# Mutating an antibody Fv against an Emticicia DUF3568 domain-containing protein

The target is a DUF3568 domain-containing protein from Emticicia.

Target sequence: MKKLCNLFLISALGLVFFSSCENKGDISISHSETHDLYKFTARYPERFTKEVQQYLDEELENESDFSFENARLDADMVLDNKMAFYIRMYPGSLKIEMDKTKNSYENYARMKKMGEGLGKILKDENQ

Starting Fv, numbered sequentially along each chain: VH: QVQLQESGPGLVKPSQTLSLTCSFSGFSLSNLVIAVGWIRQPSGKGLEWLAHIDSRGNTNYNPSLKSRLTISKDTSKNQVSLKITSVTAADTAVYFCARESAVFGEIRSWGQGTLVTVSS VL: DIQMTQSTSSLSASVGDRVTITCRASQSVSFALNWYQQKPGKAVKLLIYWASTLKSGVPSRFSGSGSGTDYTLTISSLQQEDFATYFCQQSYDNPWTFGQGTKLEIK

Structure prediction before any mutation:
């Protein structure tokens, strides 16, 4: 099953809000982006939780000893490369919010590619 | 720790099919974030990416070689295989197996490489 | 295919030197730029990915920077073990492509 979601929000301040979501079977993936904020939300079968945690460990490598493995998170994080984001992570659930004004364009571009890539991998695995 | 080991014929005659096998340990190709691929390096020349296969069985091939390449996997054996049909002297190279990030495409680990010579 | 050019094929330096190796892409690769170290008899080693992210276990004297088409690898103070060939690679578009390599030799 595939959920297609397009949401346009136009505010009185002229901000353009884009929302895109994909739902394939028991996977729900949502991206939303405003001028200042990037959000990524994923829900997936709990059996994929370890792979998602390993993905974050591998792609968000940090010189500190922190690991996403077996982590439950609801926290603001700042990595050694100054990437700053809010993360909420529980078995079968991941949410990331990044304030684009507090991050370099390089760090934002990487986070966006990471969120889009994870969504694609999870959708394909559920086929 | 991640290890990859290439196995190949050493010498292949022109027009034959070159078959390579990568045996790996320290990771599983059942992992969503991993792809295994092949890169080659002719003597004194640059590196050429050939193909990869991911945990879902999705493949990508270098378009210049796609008609001659087949990549396959055996997840339970921790193996990935590459076949190159109709080889010529231009296929003489060191062949590397590679563990890739499935999303970002960087090559996280490389095998030592195996030399394949195509000669009459 | 995206062409990757390392304009310097060979570079001589001494232990303790600061070394910069450059890589230019024929079109923007949007930070999808990775650096590798190759030594004879050893497996090729990832140093840096996504332009500037240091691979875990790689010494902090290695750093990367750049955007768009122009990227650099810097070694802030060369050590004996750093004499090797260095390749850049783009992972933006299929097929992945590599620079020709820069061989770093002891002076």
């Amino acid at each position: 099953m595939k959920k297609l979601c397009n949401l346009f929000l136009i505010s009185a301040l002229g901000l353009v809000f884009f929302s895109s979501c994909e739902n394939k079977g028991d996977i729900s993936i949502s991206h939303s982006e405003t001028h200042d904020l990037y959000k990524f939300t994923a829900r997936y079968p709990e059996r994929f939780t370890k792979e998602v945690q390993q993905y974050l460990d591998e792609e968000l490598e940090n010189e500190s000893d922190f690991s996403f493995e077996n982590a439950r998170l609801d926290a603001d994080m700042v990595l050694d490369n100054k990437m700053a984001f809010y993360i909420r992570m529980y078995p079968g659930s991941l949410k990331i919010e990044m304030d684009k004004t507090k991050n370099s364009y390089e760090n934002y571009a990487r986070m966006k590619k990471m969120g889009e890539g994870l969504g694609k991998i999870l959708k394909d695995e559920n086929q | 720790q991640v290890q990859l080991q290439e196995s190949g014929p050493g010498l292949v005659k022109p027009s034959q099919t070159l078959s390579l096998t990568c045996s790996f340990s320290g990771f599983s190709l059942s992992n969503l974030v991993i792809a295994v691929g092949w890169i080659r390096q002719p003597s004194g020349k640059g590196l050429e990416w050939l193909a990869h296969i991911d945990s879902r069985g999705n493949t990508n091939y270098n378009p210049s070689l796609k008609s001659r390449l087949t990549i396959s996997k055996d997840t339970s054996k921790n193996q990935v295989s590459l076949k190159i049909t109709s080889v010529t002297a231009a296929d003489t190279a060191v062949y590397f197996c590679a563990r890739e990030s499935a999303v970002f495409g960087e090559i996280r680990s490389w095998g030592q490489g195996t030399l394949v010579t195509v000669s009459s | 295919d995206i062409q990757m050019t390392q304009s310097t094929s060979s570079l001589s330096a001494s232990v303790g030197d600061r070394v910069t190796i450059t890589c230019r892409a024929s079109q923007s690769v949007s930070f999808a730029l990775n650096w590798y170290q190759q030594k004879p008899g050893k497996a090729v080693k990832l140093l840096i990915y996504w332009a500037s992210t240091l691979k875990s276990g790689v010494p902090s004297r290695f750093s990367g920077s750049g955007s768009g088409t122009d990227y650099t690898l810097t070694i802030s103070s060369l050590q004996q073990e750093d004499f090797a060939t260095y390749f850049c690679q783009q992972s933006y578009d299929n097929p992945w492509t590599f620079g020709q390599g820069t061989k770093l030799e002891i002076k």

All structures and binding effects here are computed predictions, so experiments might show something different.

## Light Ser56Asp and Trp96Tyr

Light Ser56 rests against target Glu61 and hydrogen-bonds to it through the backbone, while light Trp96 has no lasting target contact. The mutant's predicted interface is likely better than that of the starting design.

Asp56 keeps the backbone bond despite facing a like charge, and Tyr96 stays out of contact. Heavy Leu32 gains a backbone bond to target Glu51, but other contacts disappear, leaving the gain unexplained. Both mutations carry forward into the parent, the best design so far.

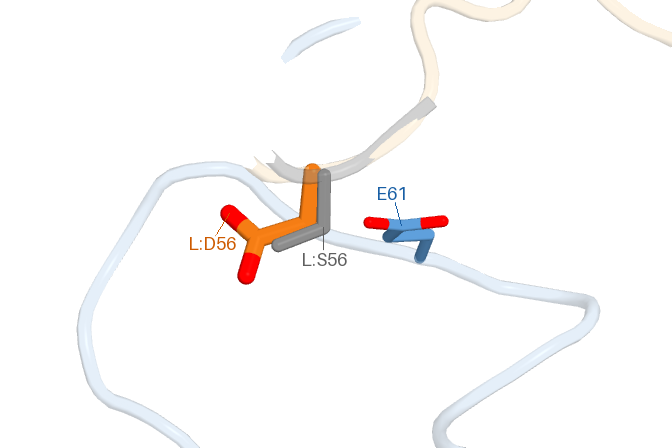
Light Ser56Asp beside target Glu61, with the old side chain gray, the new one orange and the target blue. Here and below, any dashes link polar atoms that lie close in one sampled model; the description keeps to bonds found in a majority of the models.

## Light Ser52Thr and Lys55Asp

Light Ser52 hydrogen-bonds to target Glu106, and light Lys55 grazes target Glu61. In the model, the pair appears to compromise binding severely.

Thr52 keeps the bond, and Asp55 brushes target Asn62. Reversing a positive charge near an acidic loop may be costly, but neither mutation is tested alone.

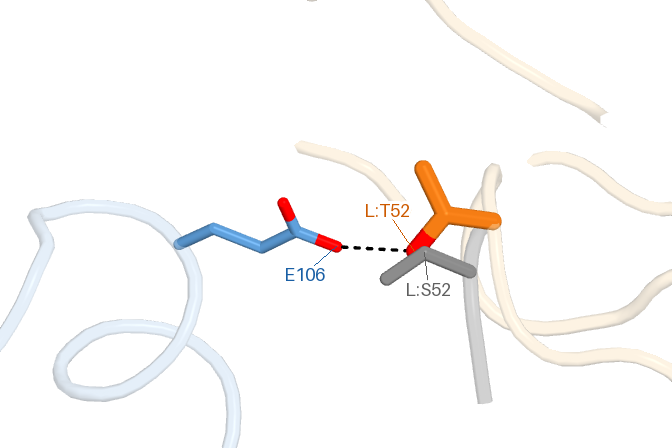
Light Ser52Thr beside target Glu106.

## Heavy Asn31Ser and Ser101Gly

Heavy Asn31 lies against target Glu51, and heavy Ser101 hydrogen-bonds to target Glu59. In predicted binding, this mutant is a step backward from the parent.

Ser31 hardly reaches Glu51, and Gly101, lacking a hydroxyl, loses the bond. Either shortened side chain could account for the decline.

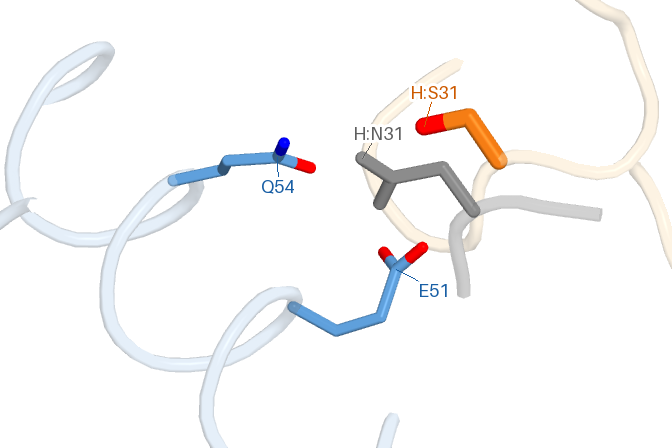
Heavy Asn31Ser with target Glu51 and Gln54.

## Heavy Ala102Ile

Heavy Ala102, in CDR-H3, only skims target Ile121. With isoleucine here, modelled binding is greatly diminished.

The mutant cannot be placed reliably on the target, so there are no new contacts to read. The loop may lack room for a larger, branched side chain.

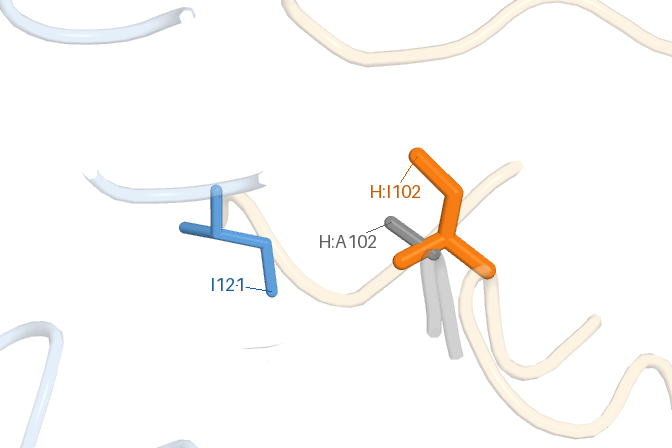
Heavy Ala102Ile near target Ile121.

## Heavy Leu32Tyr

Heavy Leu32, in CDR-H1, nestles against target Phe48 and Ile121, and its backbone bonds to target Glu51. Comparing predicted binding gives the parent a large advantage.

Tyr32 touches all three residues but loses the backbone bond, and light Tyr49 loses its bonds to target Glu58 and Glu61. The bulky ring probably disturbs how the Fv sits.

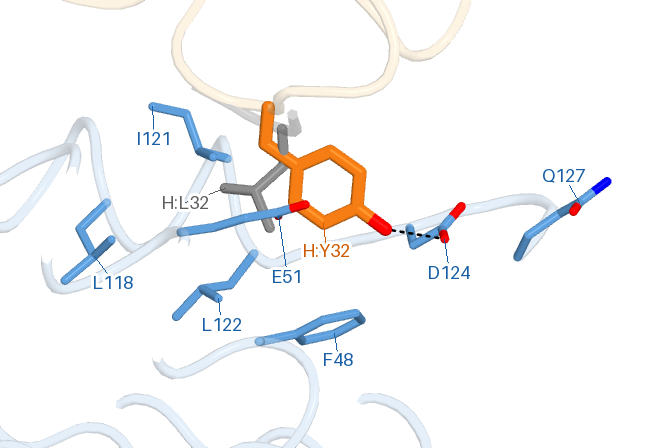
Heavy Leu32Tyr among target Phe48, Glu51 and Ile121.

## Heavy Leu32Tyr and light Leu54Asp

The same replacement of heavy Leu32 now accompanies one at light Leu54, which lightly touches target Glu61. The calculation suggests much poorer binding.

Asp54 makes a backbone bond to target Asn62, but the Fv shifts. Tyr32 retains only target Ile121, and CDR-H3 loses contacts with target Tyr55 and Glu59. The new bond apparently cannot offset this disruption.

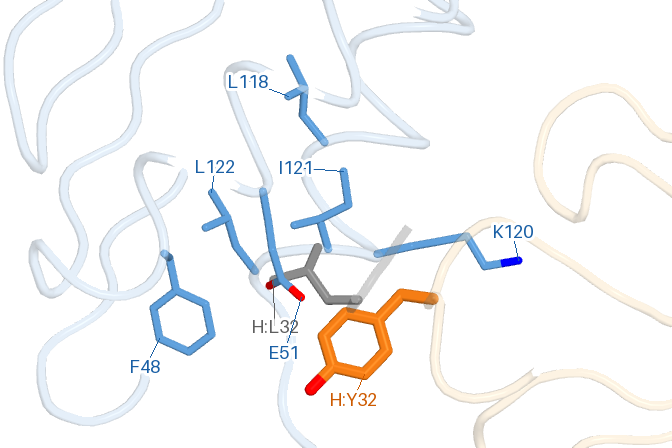
Heavy Leu32Tyr with target Phe48, Glu51, Lys120 and Ile121.

## Heavy Arg56Tyr

Heavy Arg56, in CDR-H2, lies along target Ile121, Asp124 and Glu125 and bonds to the Ile121 backbone. The mutant's computed interface is likely worse than the parent's.

Tyr56 keeps these contacts and even adds a bond to the Glu125 backbone. Beside two acidic residues, a positive charge may be worth more than an extra hydrogen bond.

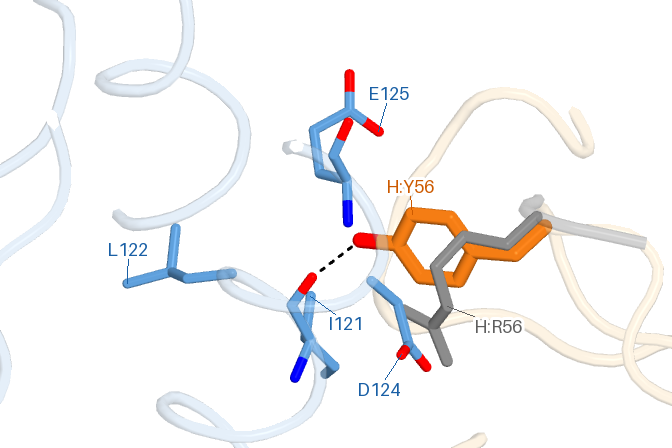
Heavy Arg56Tyr against target Ile121, Asp124 and Glu125.

## Heavy Thr59Ala

Heavy Thr59, also in CDR-H2, makes no persistent target contact. In the prediction, alanine appears neutral.

Ala59 is equally uninvolved, which probably explains the result. The parent keeps threonine.

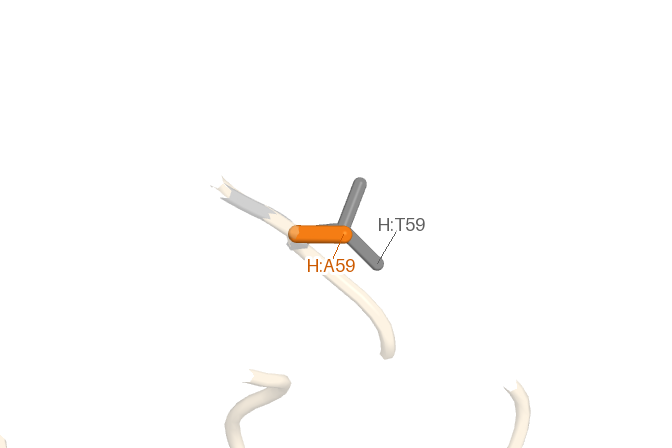
Heavy Thr59Ala, with no target residue near enough to draw.

## Heavy Leu32Pro and light Thr53Ser

Heavy Leu32 contacts target Phe48, Glu51 and Ile121, while light Thr53 leans on and hydrogen-bonds to target Arg110. For expected binding, the pair is a step down from the parent.

Ser53 bonds to target Glu63 and Arg110. Pro32 loses Phe48 and the backbone bond to Glu51, plausibly because proline is compact and lacks an amide hydrogen. This mutant alone cannot separate the two effects.

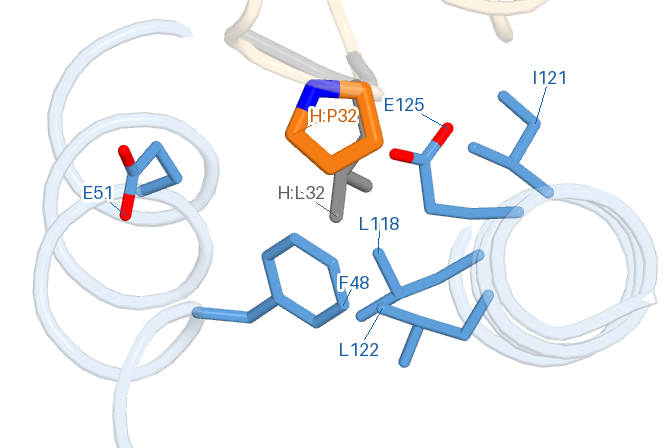
Heavy Leu32Pro among target Phe48, Glu51 and Ile121.

## Heavy Glu106Tyr

Heavy Glu106, in CDR-H3, holds its negative charge close to target Glu59. With tyrosine in its place, predicted binding is enhanced.

Tyr106 packs against Glu59 and hydrogen-bonds to it, likely turning a repulsion into an attraction. This mutant becomes the parent.

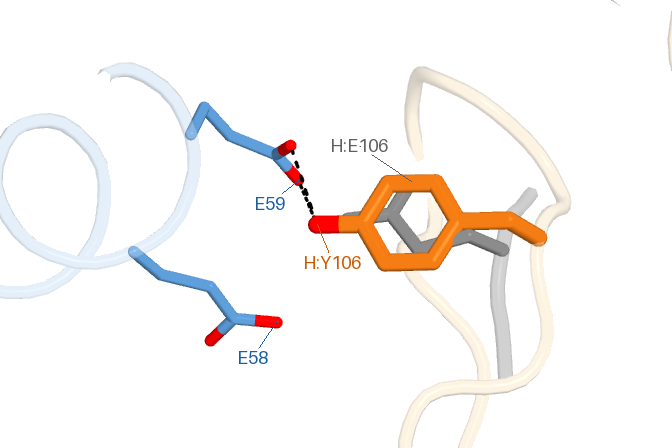
Heavy Glu106Tyr beside target Glu58 and Glu59.

## Light Phe31Tyr and Ser52Tyr

Light Phe31, in CDR-L1, covers target Tyr105, Glu106 and Ala109, and light Ser52 bonds to that same glutamate. The modelled binding comparison strongly favors the parent.

Tyr31 keeps its neighbors, while Tyr52 trades the hydrogen bond for packing. That lost bond or a poorly accommodated Tyr31 hydroxyl could be responsible.

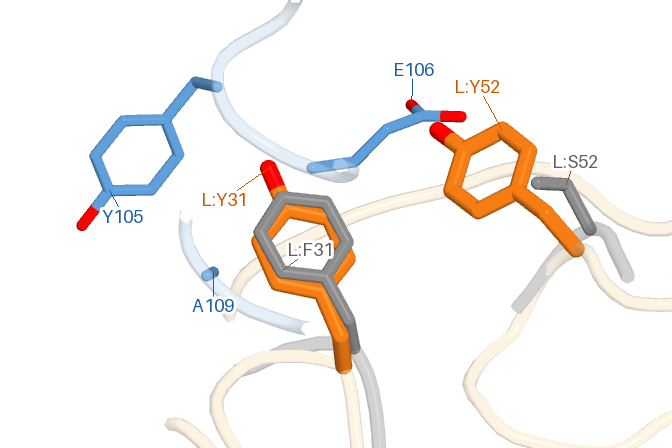
Light Phe31Tyr and Ser52Tyr with target Tyr105, Glu106 and Ala109.

## Light Phe31Glu

This mutation removes the light Phe31 ring from the same helical patch. Modelling suggests far poorer binding.

No trustworthy bound arrangement emerges. Glutamate presumably sacrifices nonpolar packing while bringing a like charge toward target Glu106.

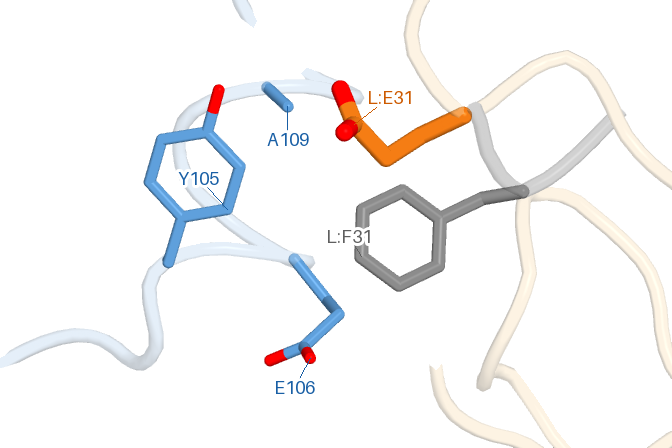
Light Phe31Glu near target Tyr105, Glu106 and Ala109.

## Heavy Val33Phe

Heavy Val33, in CDR-H1, touches target Tyr55 and Ile121. The predicted interface with phenylalanine is likely better than the parent's.

Phe33 keeps both contacts and also reaches target Glu51, Val52 and Leu118. The ring seems to fill a largely hydrophobic groove between helices that valine only partly occupies. The mutation is carried forward.

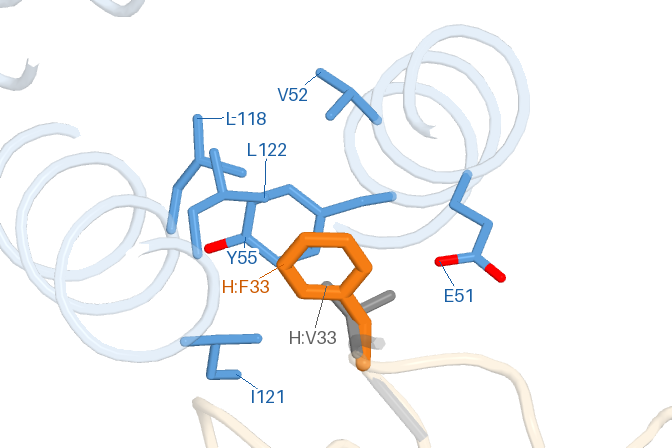
Heavy Val33Phe among target Glu51, Val52, Tyr55, Leu118 and Ile121.

## Heavy Leu32Ile

In this parent, heavy Leu32 sits against target Phe48, Ile121 and Glu125. Isoleucine appears neutral for computed binding.

Ile32 touches the same residues, suggesting that an aliphatic side chain of this size suffices. Leucine stays.

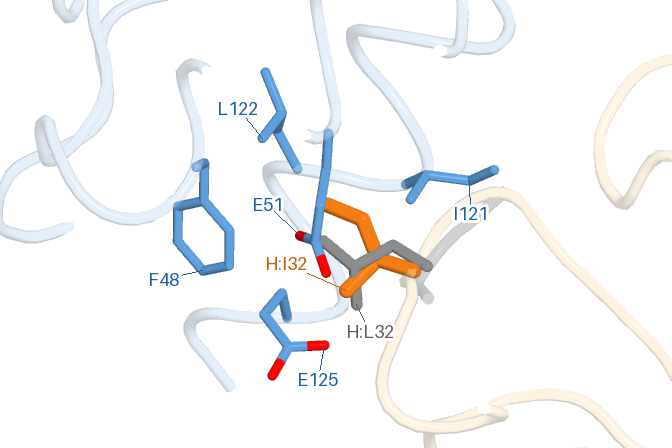
Heavy Leu32Ile with target Phe48, Ile121 and Glu125.

## Heavy Leu32Tyr and Phe33Leu

Heavy Leu32 and Phe33 both touch target Ile121, with Phe33 occupying the groove. In predicted binding, this mutant is a large step backward.

Tyr32 loses Ile121, and Leu33 no longer reaches target Val52. Tyrosine alone is already costly in an earlier parent, so the contribution of Leu33 is uncertain.

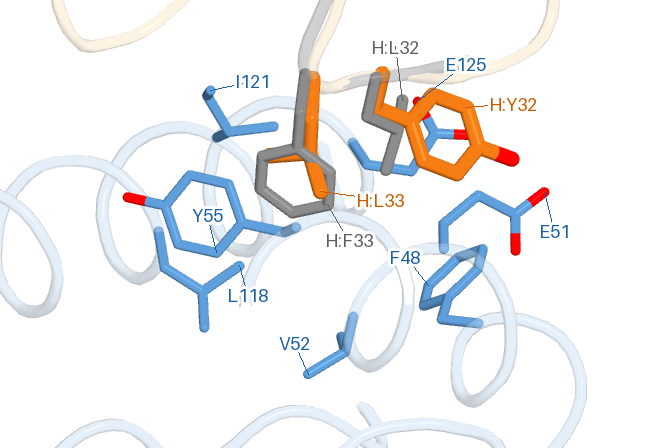
Heavy Leu32Tyr and Phe33Leu among target Phe48, Val52, Tyr55 and Ile121.

## Light Thr53Ser

Light Thr53 now rests on target Glu61 and Arg110 and bonds to the latter. Serine leaves expected binding essentially unaffected, and the parent stands.

Ser53 gives up the packing but keeps the bond, so the methyl group seems dispensable. This points to heavy Leu32Pro as the likelier cause of the loss when the two are paired.

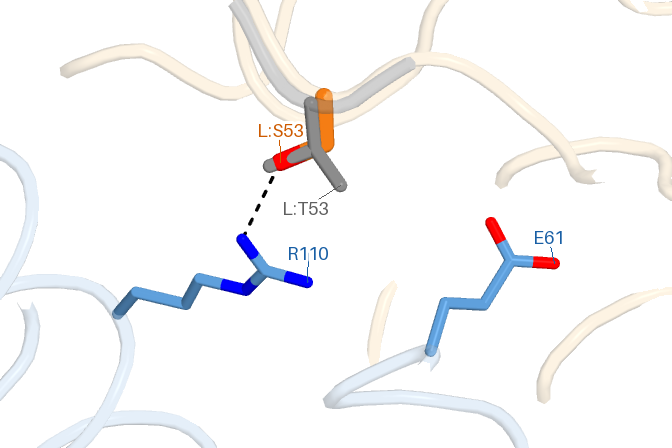
Light Thr53Ser with target Glu61 and Arg110.

## The final design and what this target wants

The best design carries light Ser56Asp and Trp96Tyr with heavy Glu106Tyr and Val33Phe, and is predicted to bind far better than the start.

Final sequence: VH: QVQLQESGPGLVKPSQTLSLTCSFSGFSLSNLFIAVGWIRQPSGKGLEWLAHIDSRGNTNYNPSLKSRLTISKDTSKNQVSLKITSVTAADTAVYFCARESAVFGYIRSWGQGTLVTVSS VL: DIQMTQSTSSLSASVGDRVTITCRASQSVSFALNWYQQKPGKAVKLLIYWASTLKDGVPSRFSGSGSGTDYTLTISSLQQEDFATYFCQQSYDNPYTFGQGTKLEIK

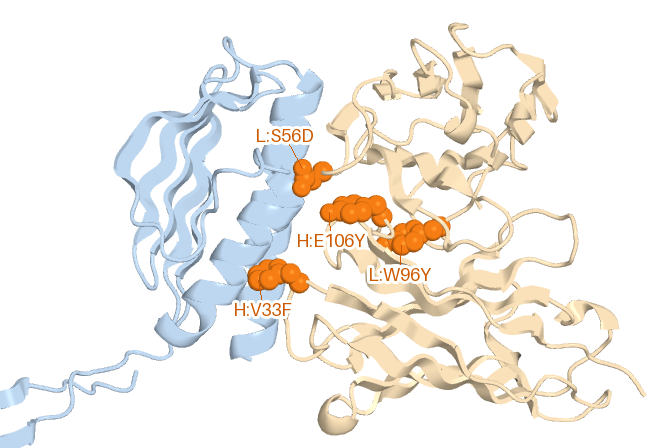
The final complex, with the target pale blue, the binder pale orange and the mutated side chains as orange spheres.

The predictions favor hydrophobic side chains sized to their sites: phenylalanine at heavy 33 for the groove, leucine or isoleucine at heavy 32, alanine at heavy 102 and phenylalanine at light 31. Heavy Val103, heavy Phe104 and light Trp50 also pack against the helices, though they are never varied.

Around the target's acidic residues, the predictions mostly favor positive charges and hydrogen-bond donors. Heavy Arg56 pairs with target Asp124, and heavy Arg99 and Arg108 with target Glu58. Heavy Ser101 and Tyr106 bond to target Glu59, light Tyr49 to target Glu61, and light Ser52 to target Glu106. Threonine and serine both suit light 53, opposite target Arg110.

The predictions argue against tyrosine and probably proline at heavy 32, isoleucine at heavy 102, tyrosine at heavy 56, and glutamate at light 31 or heavy 106. Aspartate near the target's Glu61 loop is less clear-cut: it accompanies a gain at light 56 and large losses at light 54 and 55, always alongside another mutation.